A tryptophan in a loop near the C-terminus marked one edge of the binding site on the target, a plasmid stabilization system protein from unclassified Bacteroidales. Against it lay a three-helix minibinder of 68 residues. All structures and changes in binding described here were computed, not measured.

Target: MVVNWTDDSKRALRAISSYYHHVAGRETANKLVADIRRSVQRLERSPRMAPIDLLLEGLPERYRSLVVKKNFKVIYYIDEQEDCVYIIYVWDFRQDPKKLIGILNDWE

Starting binder: MREKIHRAAVILSILADIYSAEDPEIQRFRAALLALNRLVAAGGEGTPEARELLRRMRRSVEELVARR

Predicted structure:
Amino acid sequence: MVVNWTDDSKRALRAISSYYHHVAGRETANKLVADIRRSVQRLERSPRMAPIDLLLEGLPERYRSLVVKKNFKVIYYIDEQEDCVYIIYVWDFRQDPKKLIGILNDWE
Amino acid sequence: MREKIHRAAVILSILADIYSAEDPEIQRFRAALLALNRLVAAGGEGTPEARELLRRMRRSVEELVARR
Repeated sequence: MVVNWTDDSKRALRAISSYYHHVAGRETANKLVADIRRSVQRLERSPRMAPIDLLLEGLPERYRSLVVKKNFKVIYYIDEQEDCVYIIYVWDFRQDPKKLIGILNDWE
Repeated sequence: MREKIHRAAVILSILADIYSAEDPEIQRFRAALLALNRLVAAGGEGTPEARELLRRMRRSVEELVARR
């Protein structure tokens, strides 16, 4: 399957890269982003490797979550009609959860 | 509207890992999300009911993240 990154997921990955560049330097940030991308690329061959999130079961997308490098959650779903995977977000578990409120600001 | 549902699903997934899936606010958020999905499927995305569901979901996030 082709792996597609949504605009939200691209922004999330760029924010992770920026943060780690600032706190740990460019080389560390680049290696982290490469490791995340490599883990996500495994979905091309094994798109069902992560379980369906049961809390989200009632939604037609059948969202799945893959944990990468212990601290990152990649949220995705499979589009069976397009034969592709959509990466919809990357979350760093060490981030302040108050940042999630910002994701909702576009609802107005 | 599908983008808003994706974003809400992301938030629910993350919050359930941070808090408990059994937390009343997590369950309220989930119920509102499922109701919004049904409403949108029926063509009701611009309705007062859809706006109330979005507001409830935002309130649940605000309540949860205000905790220590």

That tryptophan, target Trp107, met the binder's first and third helices. Helix 1 also crossed the target's strands, while helix 2 rested on a leucine-rich loop. Each step edited the best binder so far, the incumbent, and was compared with it.

The first edit, I11M, replaced a helix 1 isoleucine that touched target Ile103 and Leu104. Predicted affinity was essentially unchanged, and the starting design stayed. Methionine kept both contacts and also reached target Leu100, but its greater flexibility may have offset the extra packing.

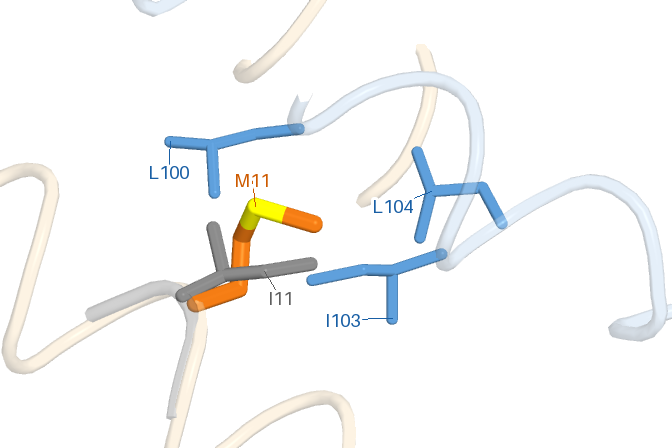
I11M beside target Leu100, Ile103 and Leu104, with the old side chain gray, the new one orange and target residues blue. Dashes in these pictures mark polar contacts in a single prediction; some don't hold up in repeat predictions, and the text doesn't count them.

The second step combined Y19F in helix 1 with V65I in helix 3. The tyrosine had only grazed target Pro97, whereas the valine sat against target Pro97, Lys98 and Ile101. The pair ranked better and entered the incumbent. Phenylalanine made no lasting target contact, and isoleucine kept the valine's partners. Its extra carbon may have filled that patch more fully, although neither edit was tested alone.

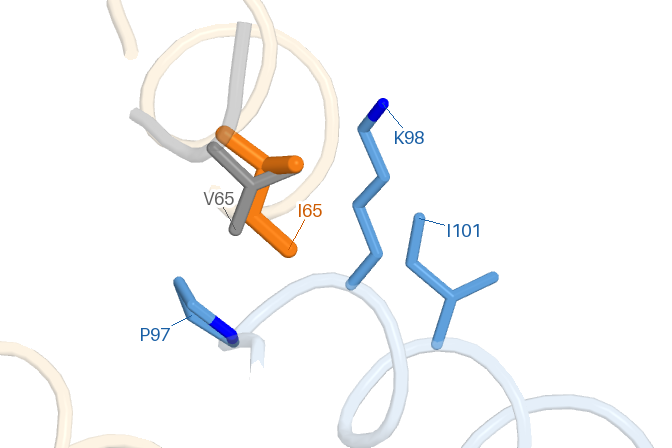
V65I with target Pro97, Lys98 and Ile101.

Next, S13F changed a helix 1 serine that hydrogen-bonded to target Asp53 and Lys73. Predicted affinity decreased sharply. The ring lay against target Asp53, Leu56, Tyr63, Ser65 and Ile75, but the hydrogen bonds were gone, and binder Ile14 lost touch with target Ile75. A bulky nonpolar group probably crowded the site and deprived charged groups of a partner.

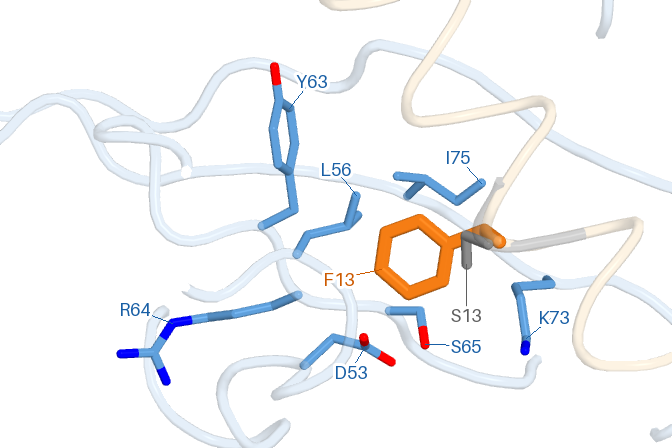
S13F among target Asp53, Leu56, Tyr63, Ser65, Lys73 and Ile75.

One turn along, D17L replaced an aspartate that formed a salt bridge with target Lys73 and touched target Phe93. The edit was expected to hurt binding. Leucine still met the aromatic ring but could not pair with the lysine, suggesting that charge mattered more here than a greasier surface.

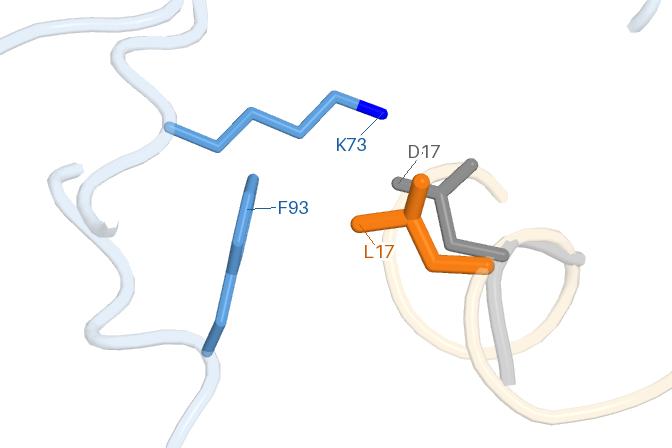
D17L with target Lys73 and Phe93.

H6F altered a helix 1 histidine nestled among target Glu61, Tyr63, Tyr77 and Ile88, with a hydrogen bond to Tyr63. This variant ranked worse. Phenylalanine retained only target Glu61 and Tyr77. Its ring lacks histidine's hydrogen-bonding nitrogens, which may explain why it seated less well.

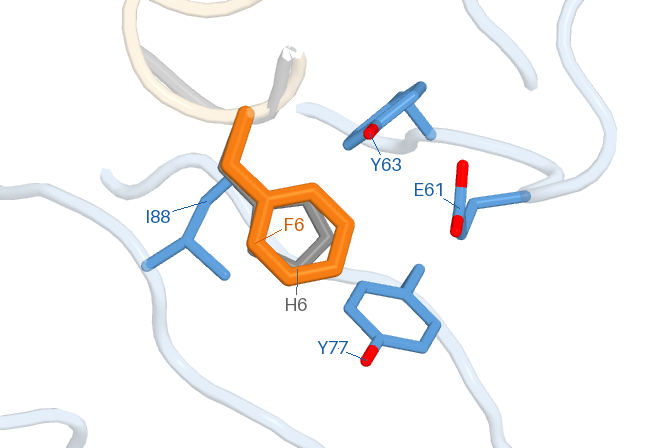
H6F among target Glu61, Tyr63, Tyr77 and Ile88.

In helix 3, V61I lengthened a valine resting on target Leu104. The edit was predicted to improve binding and was kept. Isoleucine touched the same leucine, while binder Ile11 reached target Leu100 and new hydrogen bonds joined binder Lys4 and Leu54 to target Asp106 and Trp107, respectively. Binder Arg7 lost its salt bridge to target Asp106. On balance, the added bulk may have settled the target's C-terminal stretch more snugly.

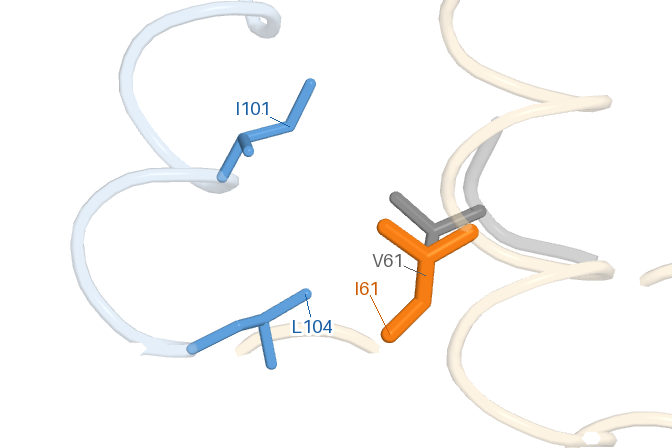
V61I beside target Ile101 and Leu104.

I65E then put a charge where isoleucine had met target Pro97, Lys98 and Ile101. It ranked far worse than the incumbent. Glutamate lost the Ile101 contact and lay close to target Asp96, so charge repulsion probably compounded the loss of nonpolar packing.

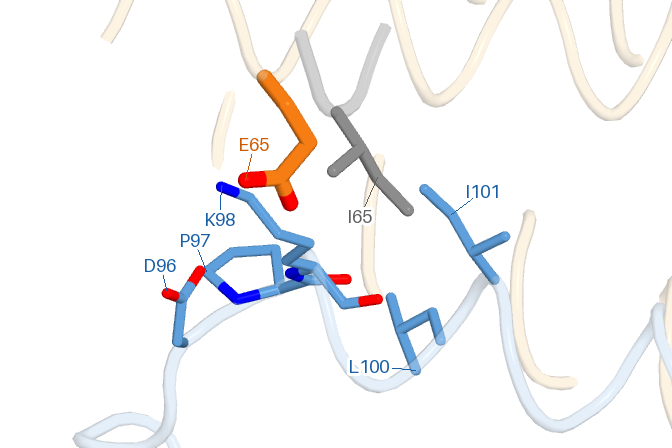
I65E with target Asp96, Pro97, Lys98, Leu100 and Ile101.

In helix 2, R30L replaced an arginine that leaned on target Leu55 and hydrogen-bonded to its backbone. Predicted affinity increased, and the edit was carried forward. Leucine kept the packing without the hydrogen bond. A plausible reading is that the bond was worth little in competition with water, and that a nonpolar neighbor better suited the target's leucine.

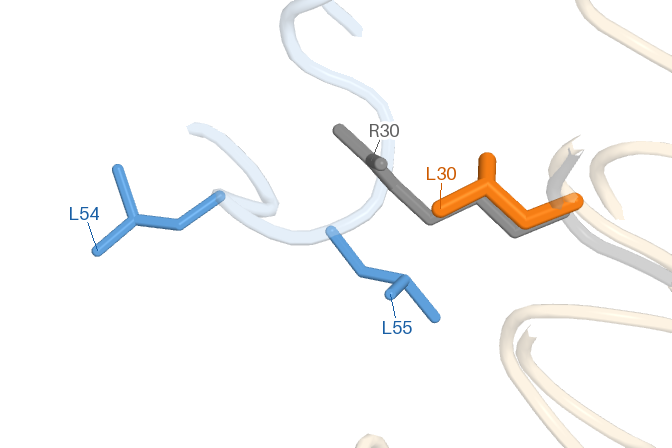
R30L beside target Leu54 and Leu55.

The following step paired L12I in helix 1 with L34E in helix 2. Binder Leu12 had touched target Leu55 and Leu56, and binder Leu34 had covered target Gly58 and Leu59. Together the edits were predicted to impair binding severely. Isoleucine preserved its contacts, but glutamate merely brushed target Leu55 and Gly58. Charge against this nonpolar loop was a likely cause, though isoleucine's different branching could have contributed.

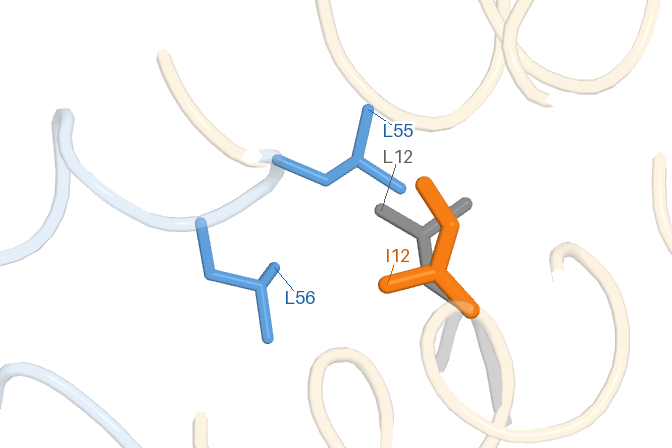
L12I with target Leu55 and Leu56.

N37V and R58F also came together. The helix 2 asparagine had touched target Leu59. The helix 3 arginine had lain along target Leu104 and Trp107, hydrogen-bonding to the former's backbone and forming a salt bridge with target Glu108. A large decrease in predicted affinity followed. Valine shifted to target Pro60, and phenylalanine kept only the packing against Leu104. Losing arginine's polar interactions may have been costly, but the two effects could not be separated.

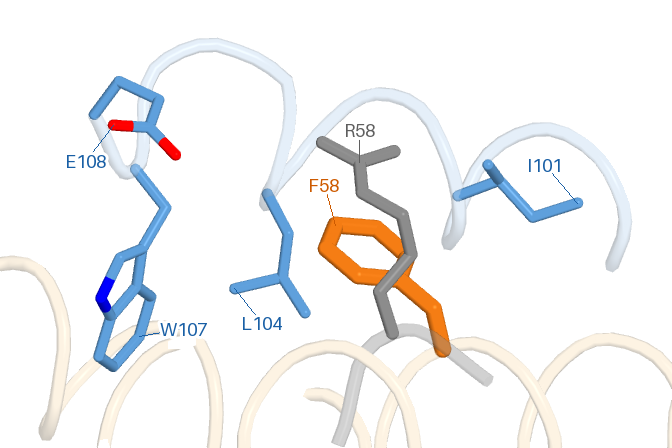
R58F among target Ile101, Leu104, Trp107 and Glu108.

R7Y exchanged a helix 1 arginine that formed a salt bridge with target Asp8, touched target Ile103 and sat near the like-charged target Arg11. The result ranked far worse. Tyrosine hydrogen-bonded to Asp8 and contacted target Ile88 and Ile103, while binder His6 and Ile14 each lost packing against a target tyrosine. Relief from repulsion apparently did not repay those losses and the missing salt bridge.

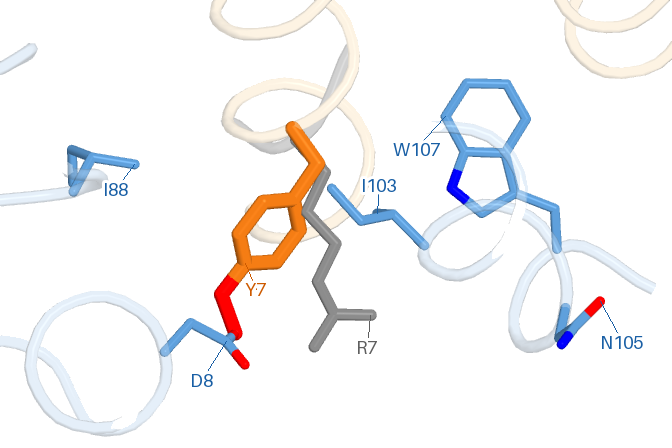
R7Y with target Asp8, Ile88 and Ile103.

H6L and V10M edited neighboring turns of helix 1. The histidine still occupied its pocket by target Tyr63, and the valine lay on target Ile75, Ile88 and Tyr89. The combination was expected to hurt binding greatly. Leucine could not hydrogen-bond to Tyr63, and although methionine reached target Ile103, neither new residue touched Ile88. The losses at position 6 echoed H6F, but methionine may also have fitted the strands poorly.

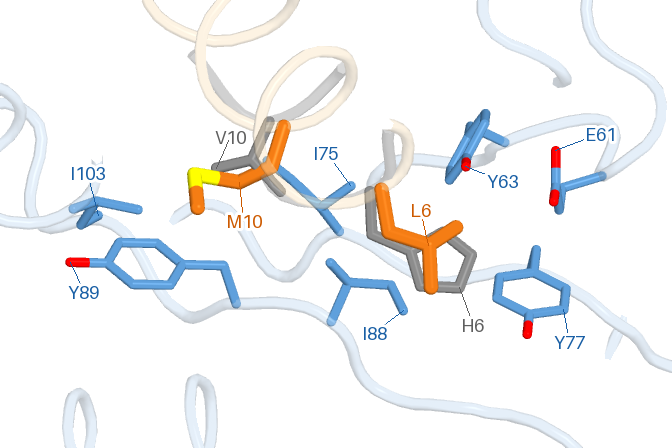
H6L and V10M among target Glu61, Tyr63, Ile75, Tyr77, Ile88, Tyr89 and Ile103.

A9M enlarged a helix 1 alanine tucked against target Leu56 and Tyr63, while L30R restored arginine where leucine touched target Leu55. Predicted affinity decreased steeply. Methionine added contacts with target Leu59 and Ile75, and arginine bonded to the backbone of target Leu55 and Glu57. However, binder Arg2 lost its salt bridge to target Glu61, and binder Lys4 lost its hydrogen bonds to the target's tail. Undoing R30L presumably explained part of the decline, and methionine may have wedged helix 1 out of place.

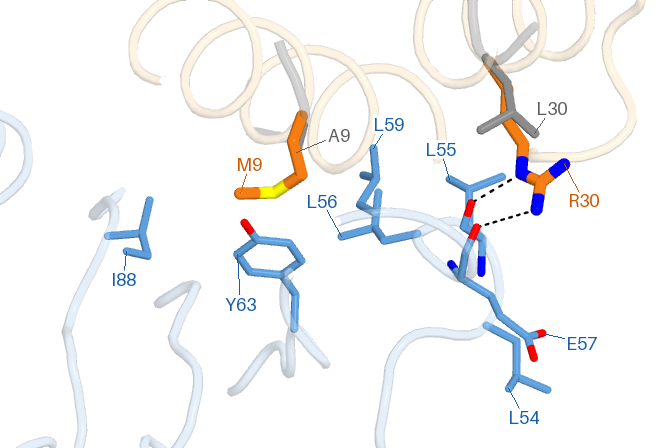
A9M and L30R with target Leu55, Leu56, Glu57, Leu59 and Tyr63.

I65E was then tried on the current incumbent, whose isoleucine still met target Pro97, Lys98 and Ile101. Again it ranked far worse. Glutamate kept only Lys98 and once more approached target Asp96, supporting the inference that negative charge was ill-suited there.

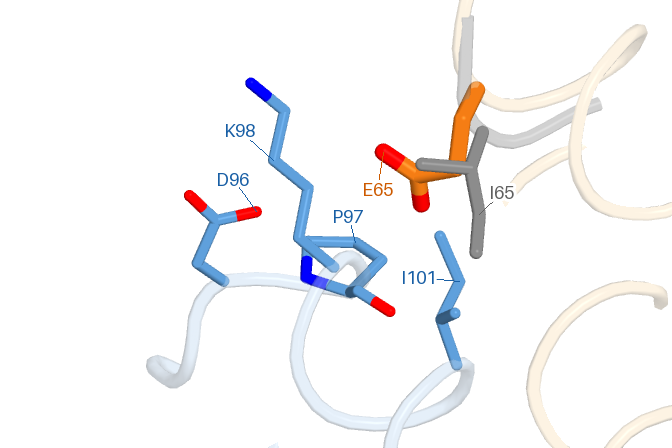
I65E beside target Asp96, Pro97, Lys98 and Ile101.

L33K replaced a helix 2 leucine in contact with target Leu59. It was predicted to impair binding greatly. The variant could not be placed reliably on the target, so its contacts offered no explanation. A charge here might have disturbed either the interface or the binder's own helical packing.

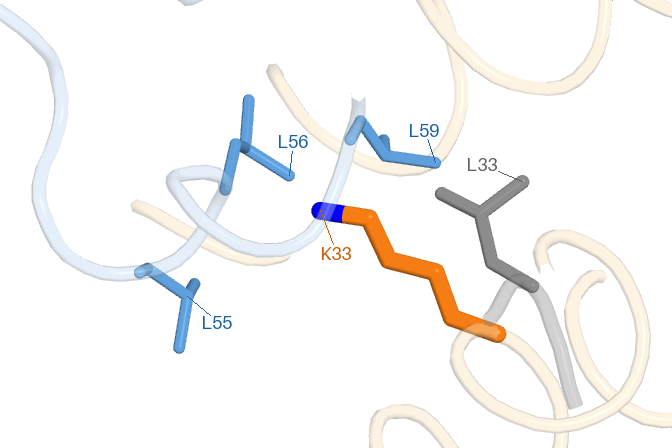
L33K laid onto the incumbent's pose, with target Leu55, Leu56 and Leu59.

R51Y and I65M both altered helix 3. The arginine had no persistent target contact, and the isoleucine rested on target Pro97, Lys98 and Ile101. This pair ranked worse. Tyrosine likewise made no stable contact, while methionine kept the same partners and added a backbone hydrogen bond to Lys98. Some helix 1 contacts shifted, but they did not clearly explain the result or implicate either edit.

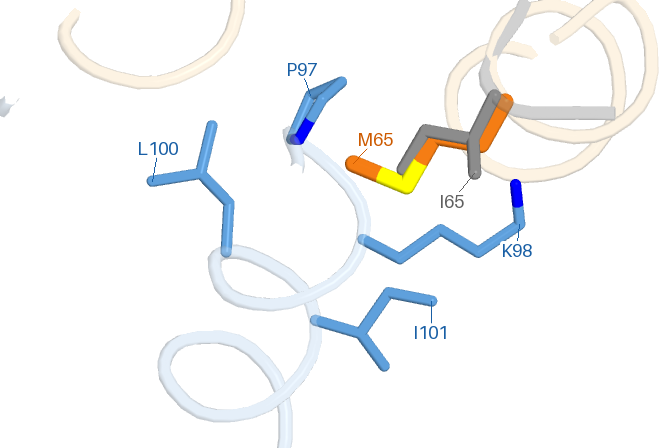
I65M with target Pro97, Lys98, Leu100 and Ile101.

The best design overall carried Y19F, R30L, V61I and V65I. It ranked far better than the start, and its interface was predicted with confidence.

Final binder: MREKIHRAAVILSILADIFSAEDPEIQRFLAALLALNRLVAAGGEGTPEARELLRRMRRSIEELIARR

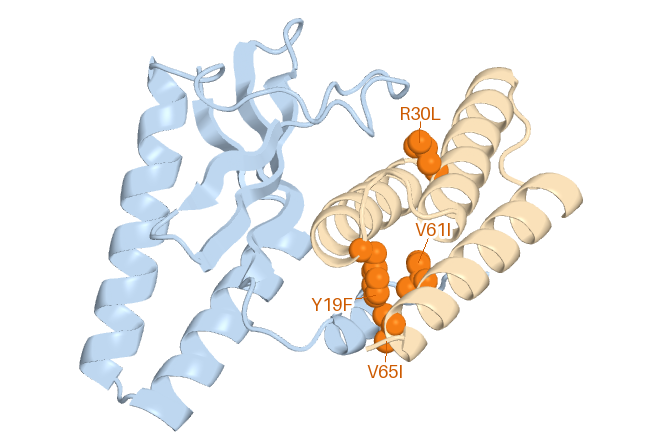
The final complex, with the target pale blue, the binder pale orange and side chains that differ from the start as orange spheres.

The predictions favored a binder whose first helix kept its polar partnerships: His6 with target Tyr63, Arg7 with target Asp8, Ser13 with target Asp53 and Lys73, and Asp17 with that same lysine. Between these, binder Ala9, Val10, Ile11 and Ile14 supplied nonpolar packing, with methionine tolerated at position 11. On helix 2, the preferred design set leucines at 30, 33 and 34 against the target's leucine-rich loop. On helix 3, it had isoleucines at 61 and 65, with Arg58 reaching target Trp107 and Glu108. The preferences at binder positions 9, 10, 34 and 58 rested on paired edits and were less certain. The changes to avoid were swapping helix 1's polar anchors for aromatic or greasy side chains, placing charge against the leucine-rich loop, and bringing an acid near target Asp96.